Designing a minibinder against Ppx

A tryptophan on an exposed strand marks the site studied here on Ppx, a protein from Mycobacteriales. All structures and outcomes below come from computation, so they are plausible predictions that no experiment has checked.

The target sequence is: MRITERALPSDPPTAAEVAAAREFASERLAPAFAAVPLERTRTWVGVAGTMTTIAAVAKNLSRYDPDEVDRSRVSLARLREVCEELIAMPRAERAKLGPMHPGRVDVIGGGALVTLVLADELERRAGIDELVVSEHDILDGIALSVHAH

The starting binder, 92 residues long, is: HSRRLRRTLRRLRRFAERYAGDDDEDDVLFVYEEDGDMNINPINMRRILNLIDADDLDALLEYLKEPAEDGPESLRRFVEEFEEALEESRRQ

Modelled complex:
Amino acid sequence: MRITERALPSDPPTAAEVAAAREFASERLAPAFAAVPLERTRTWVGVAGTMTTIAAVAKNLSRYDPDEVDRSRVSLARLREVCEELIAMPRAERAKLGPMHPGRVDVIGGGALVTLVLADELERRAGIDELVVSEHDILDGIALSVHAH
Amino acid sequence: HSRRLRRTLRRLRRFAERYAGDDDEDDVLFVYEEDGDMNINPINMRRILNLIDADDLDALLEYLKEPAEDGPESLRRFVEEFEEALEESRRQ
């Protein structure tokens, strides 16, 4: 079951639901955070998924444009602002965001929660102050080029 | 090394140089999150570059396999292609 479906049942979610969801996400992700030496991190790269959409929203893009999103950097302050807005937003308002793919409308809240929890952990453990996003097209482009030969 | 293997290593070097920090201890943390699934992959790009420079391709392949197991599809496909290219080169 998706974090969004279990933790954010109302539309828009209530403040109580958001607080509980953030705590739930933190508890669920703790084993993954414990398994990885996050203190060594000097660059946080979000690859595809919800983090690239979050970055497009953070840049105020009118539509999802991979060329504008790839290699973009989002400060933690801006990242938190956008994630909190996406979490609190009714579904209908999420759907109106220009970069929002219809298939992500119902999952972006959970992705934003995960992003906030990770941002807090990386800032605390490694002093990270921004998210870099990558269209995984770069690695896909490498793979596609190899397959074409 | 075969033409295929040299091409693969050149592309990996270029990717690693894009993200490499100044410090040998630096990790780049690649995070993929979608629909409640999260993959966290710390990768030391400087170590990749050092392994390429040393021509220690078995160690390089071994290093990349762990993050590929739970990493993005593109990384898994790259590791598979790298392994095939290495095997091909050794048969020639």

The binder's first strand pairs with the target strand that carries W44, with its second strand and its first and fourth helices nearby. Mutations always refer to the binder, and each design builds on the best design so far.

How should E33S/E81S rank against the starting binder? E33, on the first strand, hydrogen-bonds to target T50 and lies against V114, while E81, on the fourth helix, has no lasting target contact. The variant is predicted to rank lower and is set aside. S33 only grazes target V47 to T50, and the binder shifts position. Serine is probably too short to replace glutamate's bonding.

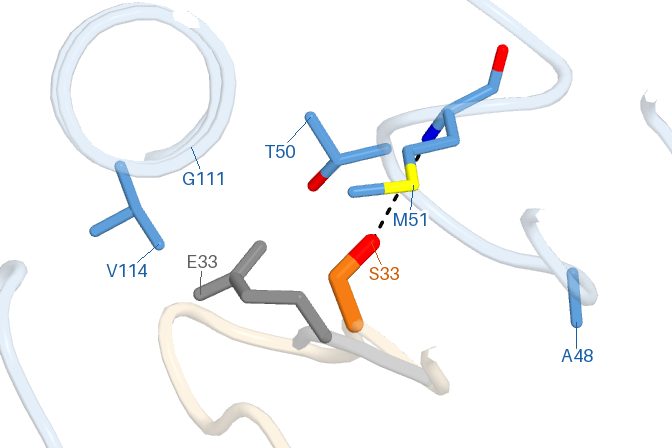
E33S near target A48, T50 and V114, with the old side chain gray, the new one orange and target residues blue. These views use one predicted model apiece and draw its polar contacts as dashes; the discussion ignores those that don't recur across predictions.

After Y19L/L29G, is the binder expected to hold on more or less avidly? Y19, on the first helix, rests on target V45. L29, on the first strand, sits against target L38, T41 and L122. Much less avidly, the prediction says. L19 hardly reaches V45, and G29 keeps only its backbone bonds to target T43 and V45. Both mutations remove hydrophobic contact, so either could be responsible.

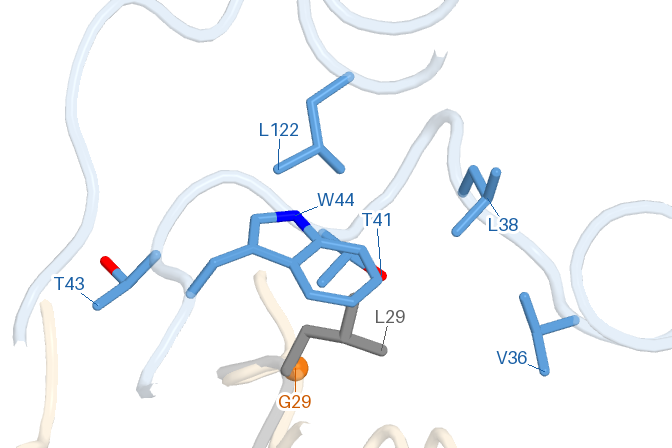
L29G near target L38, T41 and L122.

Should R7Y/V28L be a priority to make? R7, on the first helix, has no stable partner on the target, and V28, on the first strand, touches target T43 and V45. No, predicted binding falls. Y7 reaches target S145 and L28 keeps valine's partners, but binder Y19 loses target V45 and binder R18 loses target R71. The larger leucine may displace the helix, though the contacts do not settle this.

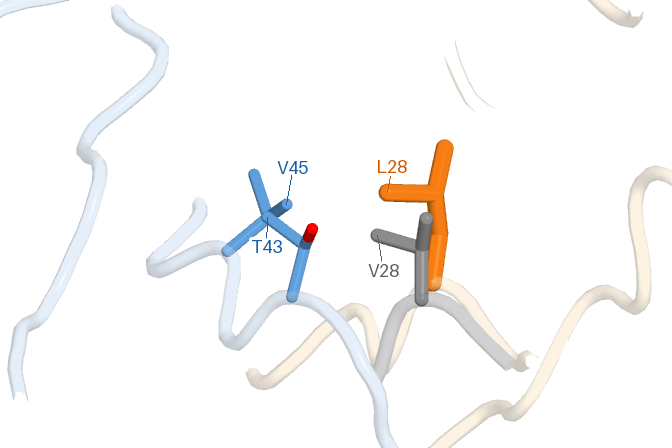
V28L beside target T43 and V45.

Would R11H/I43F tighten or loosen the modelled grip? R11, on the first helix, leans on target I142, while I43, on the second strand, makes no regular target contact. It is expected to tighten it, and both mutations are carried forward. H11 hydrogen-bonds to the backbone of target I138 and nestles against I138, G141 and I142, while F43 stays clear. A compact ring plausibly fits this patch better than a long charged chain, although neither mutation is tested alone.

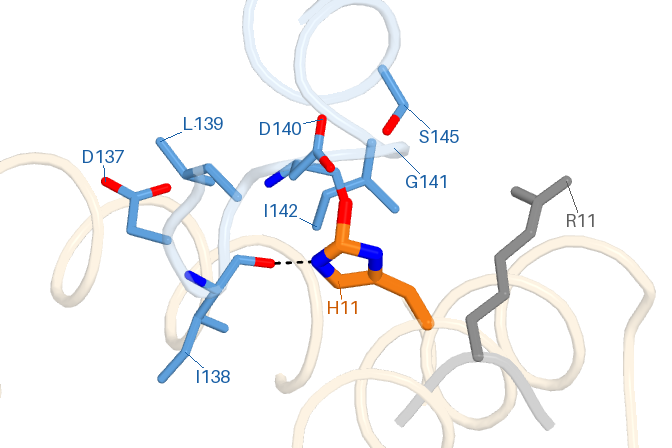
R11H with target I138, G141 and I142.

Where should D27L/P67L rank against the best design so far? D27 begins the first strand, touching target R40 and making backbone bonds to R40 and R42. P67, on the third helix, lacks a lasting target contact. The prediction places the variant higher, and both mutations stay. L27 keeps the backbone bonds and adds contact with target P37, while L67 gains no partner. Leucine likely suits the nonpolar surface of the proline and the arginine's stem.

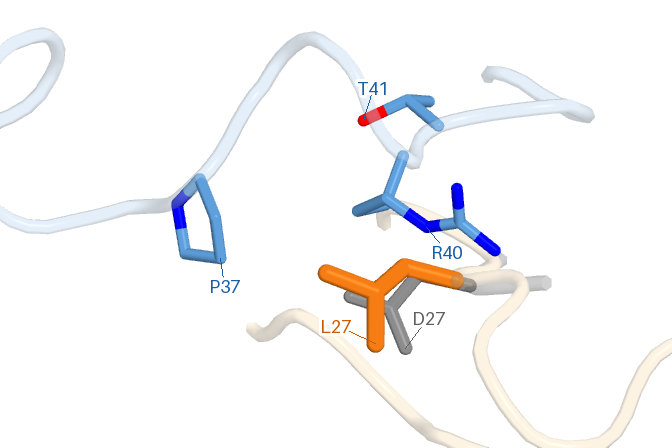
D27L beside target P37 and R40.

Is predicted binding more or less avid after V31F/Y32F? On the first strand, V31 touches target M51 and L118 and pairs with the backbone of V45 and V47. Y32 lies on target V47 and D137. Less avid, by the prediction. F31 adds target V114, but F32 loses D137, and binder L29 and M38 lose target L38 and L118, respectively. A rigid ring at 31 may crowd its neighbors, or the missing hydroxyl at 32 may matter.

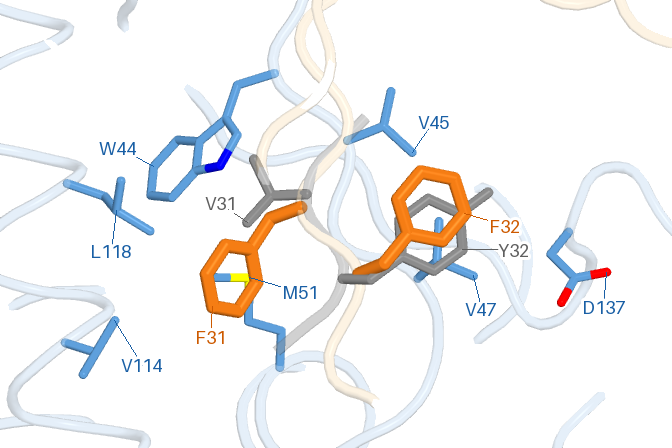
V31F/Y32F among target V47, M51, V114, L118 and D137.

Does Y19I/E25A deserve priority? Y19 rests on target V45, and E25, in the loop before the first strand, forms a salt bridge with target R40. No, predicted binding drops steeply. I19 leaves V45 and just brushes target T43, while A25 keeps only a backbone bond to R40. As with leucine earlier, the shorter side chain at 19 seems unable to span the gap.

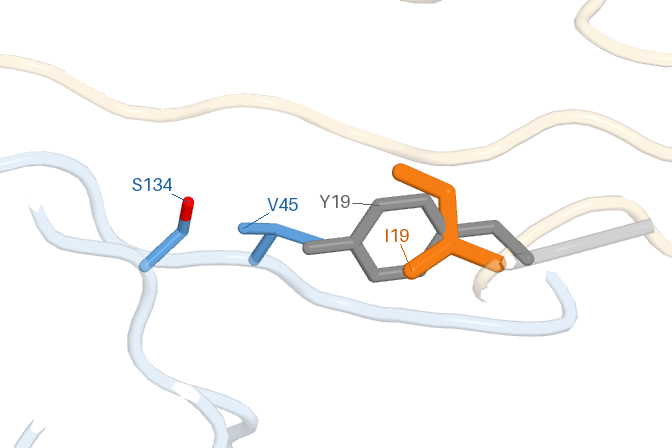
Y19I near target V45 and S134.

Would H11R/E33Y make the predicted grip tighter or looser? H11 now bonds to the backbone of target I138 and D140 and touches G141 and I142, while E33 bonds to target T50. Far looser, in the model. R11 retains only I142, and Y33 lies against target T50, G111 and V114 without glutamate's hydrogen bonds. Added bulk apparently cannot make up for the polar contacts lost at both positions.

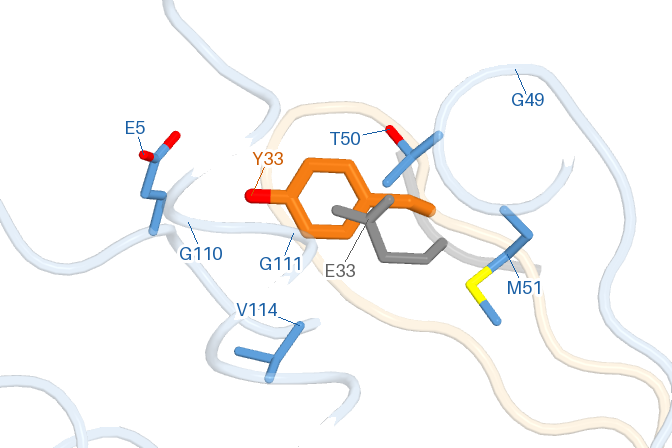
E33Y near target T50, G111 and V114.

How should E25K/D26E rank against the best design so far? Both loop residues form salt bridges, E25 with target R40 and D26 with R40 and R42. The two designs are predicted to be about level, so the mutations are not kept. Both bridges to R40 disappear, while E26 still pairs with R42. Those R40 bridges seem dispensable, which points to position 19 as the likelier cause of the drop with Y19I/E25A.

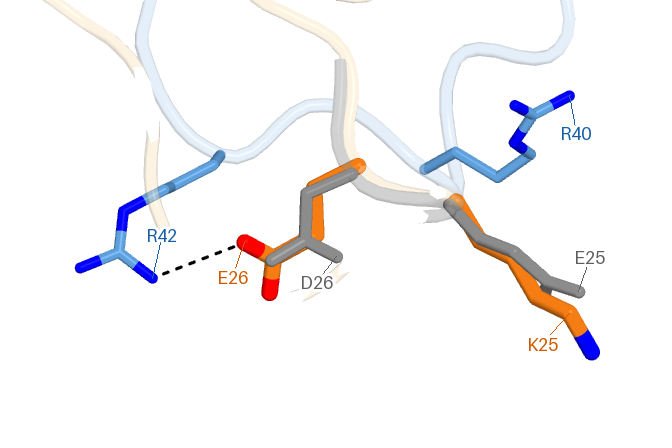
E25K/D26E beside target R40 and R42.

After H11R/R77E, is the binder predicted to hold the target more or less avidly? H11 sits against target G141 and I142 with its bonds to the nearby backbone, and R77, on the fourth helix, touches target L139. Less avidly, the model suggests. R11 merely skims target D140 to I142, and E77 scarcely meets L139. Position 77 may contribute, but every comparison so far favors the design with histidine at 11 over the one with arginine.

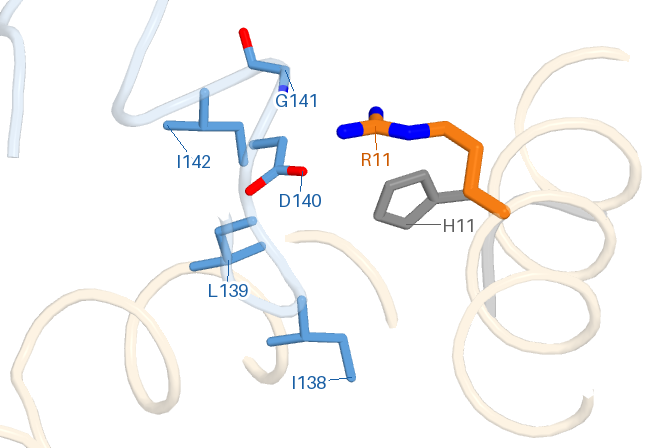
H11R with target I138, D140, G141 and I142.

Should R4K/E84F be prioritized? Neither R4, on the first helix, nor E84, on the fourth, keeps contact with the target. There is no particular reason to, since predicted binding is about the same, and neither mutation is kept. K4 and F84 also stay off the target, which likely explains the indifference.

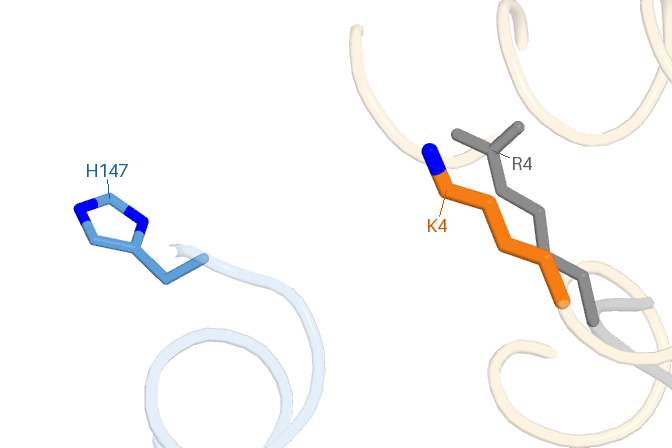
R4K near target H147.

Would F15Y/F78V tighten or loosen the computed hold? F15, on the first helix, covers target D137 and I138, and F78, on the fourth, meets target I138 and I142. It is predicted to loosen it greatly. Y15 gains hydrogen bonds to target S134 and the H136 backbone, and V78 touches L139 and I142. However, the binder shifts, and its H11 loses I142 and the bond to I138. Accommodating the hydroxyl or losing the ring at 78 may unseat the helices.

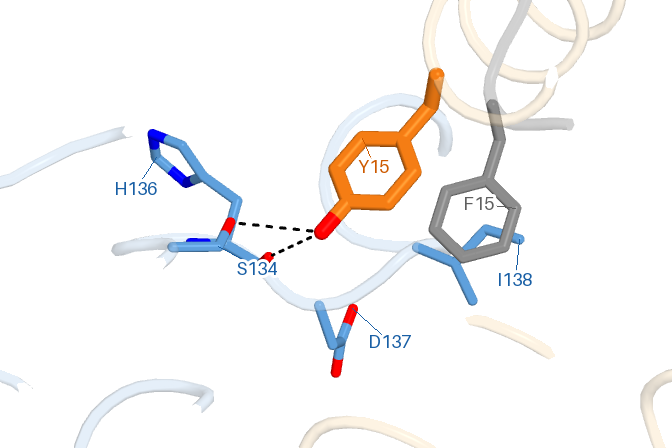
F15Y among target S134, H136, D137 and I138.

How should L27E/L29G be ranked against the best design so far? L27 rests on target P37 and R40, and L29 on target L38 and L122. Below it, according to the prediction. E27 forms a salt bridge with R40 but loses P37 and the backbone bond to target R42, and G29 again offers only backbone bonds. The new charge pair probably cannot repay the loss of two leucines.

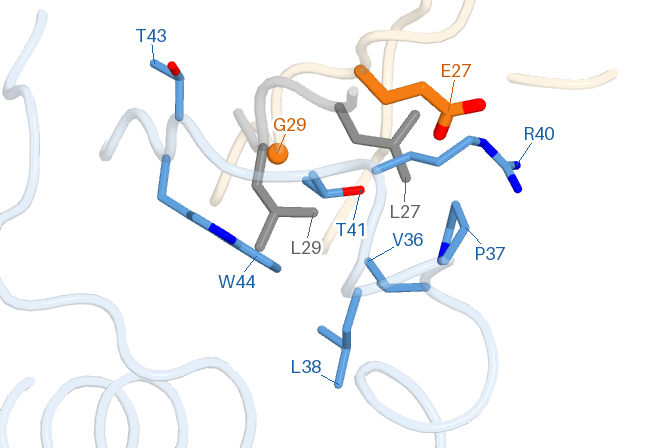
L27E/L29G near target P37, L38 and R40.

Does V31Q/N41Q make modelled binding more or less avid? V31 touches target M51 and L118, while N41, on the second strand, has no settled target contact. More avid, by the prediction, and both mutations are carried forward. Q31 keeps valine's contacts and adds hydrogen bonds to target W44 and T115, while Q41 reaches target I138. Glutamine, more flexible than the phenylalanine tried at 31, seems to find polar partners within a greasy patch, though Q41 may share the credit. Binder H11 loses its bonds to the target backbone, so its shape may matter more than those bonds.

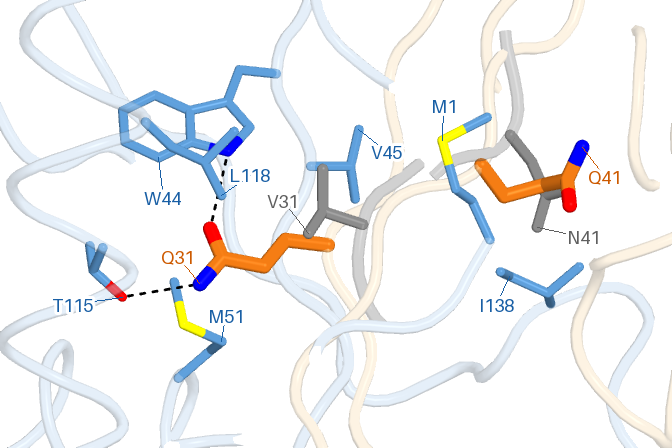
V31Q/N41Q with target W44, M51, T115, L118 and I138.

Is L29F/I40L worth prioritizing? Binder L29 meets target L38 and L122, and I40, on the second strand, meets target A32 and L118. No, predicted binding falls sharply. F29 adds target V36, but L40 loses A32, and binder M38 comes away from target T50, M51 and G111. The ring may overfill this space, or leucine's different branching may disturb the second strand.

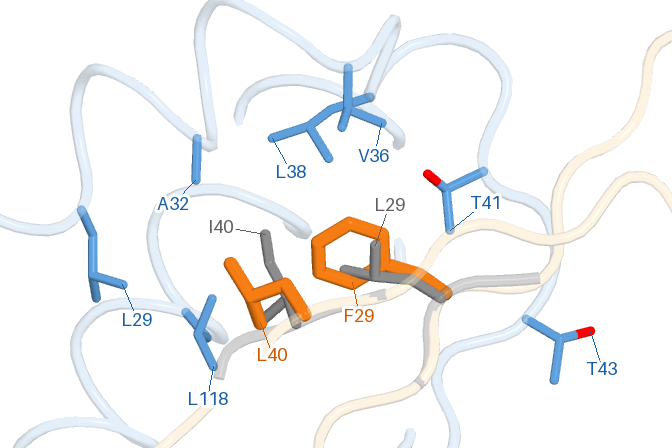
L29F/I40L among target A32, V36, L38 and L118.

The best design overall combines R11H/D27L/V31Q/N41Q/I43F/P67L. It is predicted to bind far better than the start, with a confidently modelled interface.

Its sequence is: HSRRLRRTLRHLRRFAERYAGDDDEDLVLFQYEEDGDMNIQPFNMRRILNLIDADDLDALLEYLKELAEDGPESLRRFVEEFEEALEESRRQ

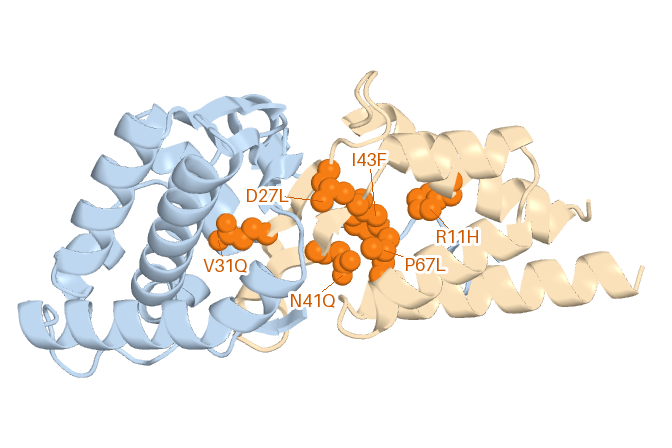
The final complex, with the target pale blue, the binder pale orange and side chains that differ from the start as orange spheres.

The predictions favor a binder whose residues 27 to 31 pair with the target backbone from R40 to V47. Along that strand they favor leucine at 27 against target P37, valine at 28, leucine at 29 against L38 and L122, glutamine at 31 for W44 and T115, and glutamate at 33 for T50. Binder M38 and I40 add nonpolar cover over target M51, V114 and L118. Around target I138, L139 and I142, the favored binder has a compact histidine at 11, phenylalanines at 15 and 78, and glutamine at 41, while its Y19 reaches across to target V45.

Since the mutations come in pairs, these preferences are inferences. The predictions argue against glycine at 29, aromatic rings at 29, 31 or 33, shorter side chains at 19 or 33, and arginine at 11. They also give little reason to chase salt bridges with target R40, or to add a hydrogen bond at the expense of a close fit.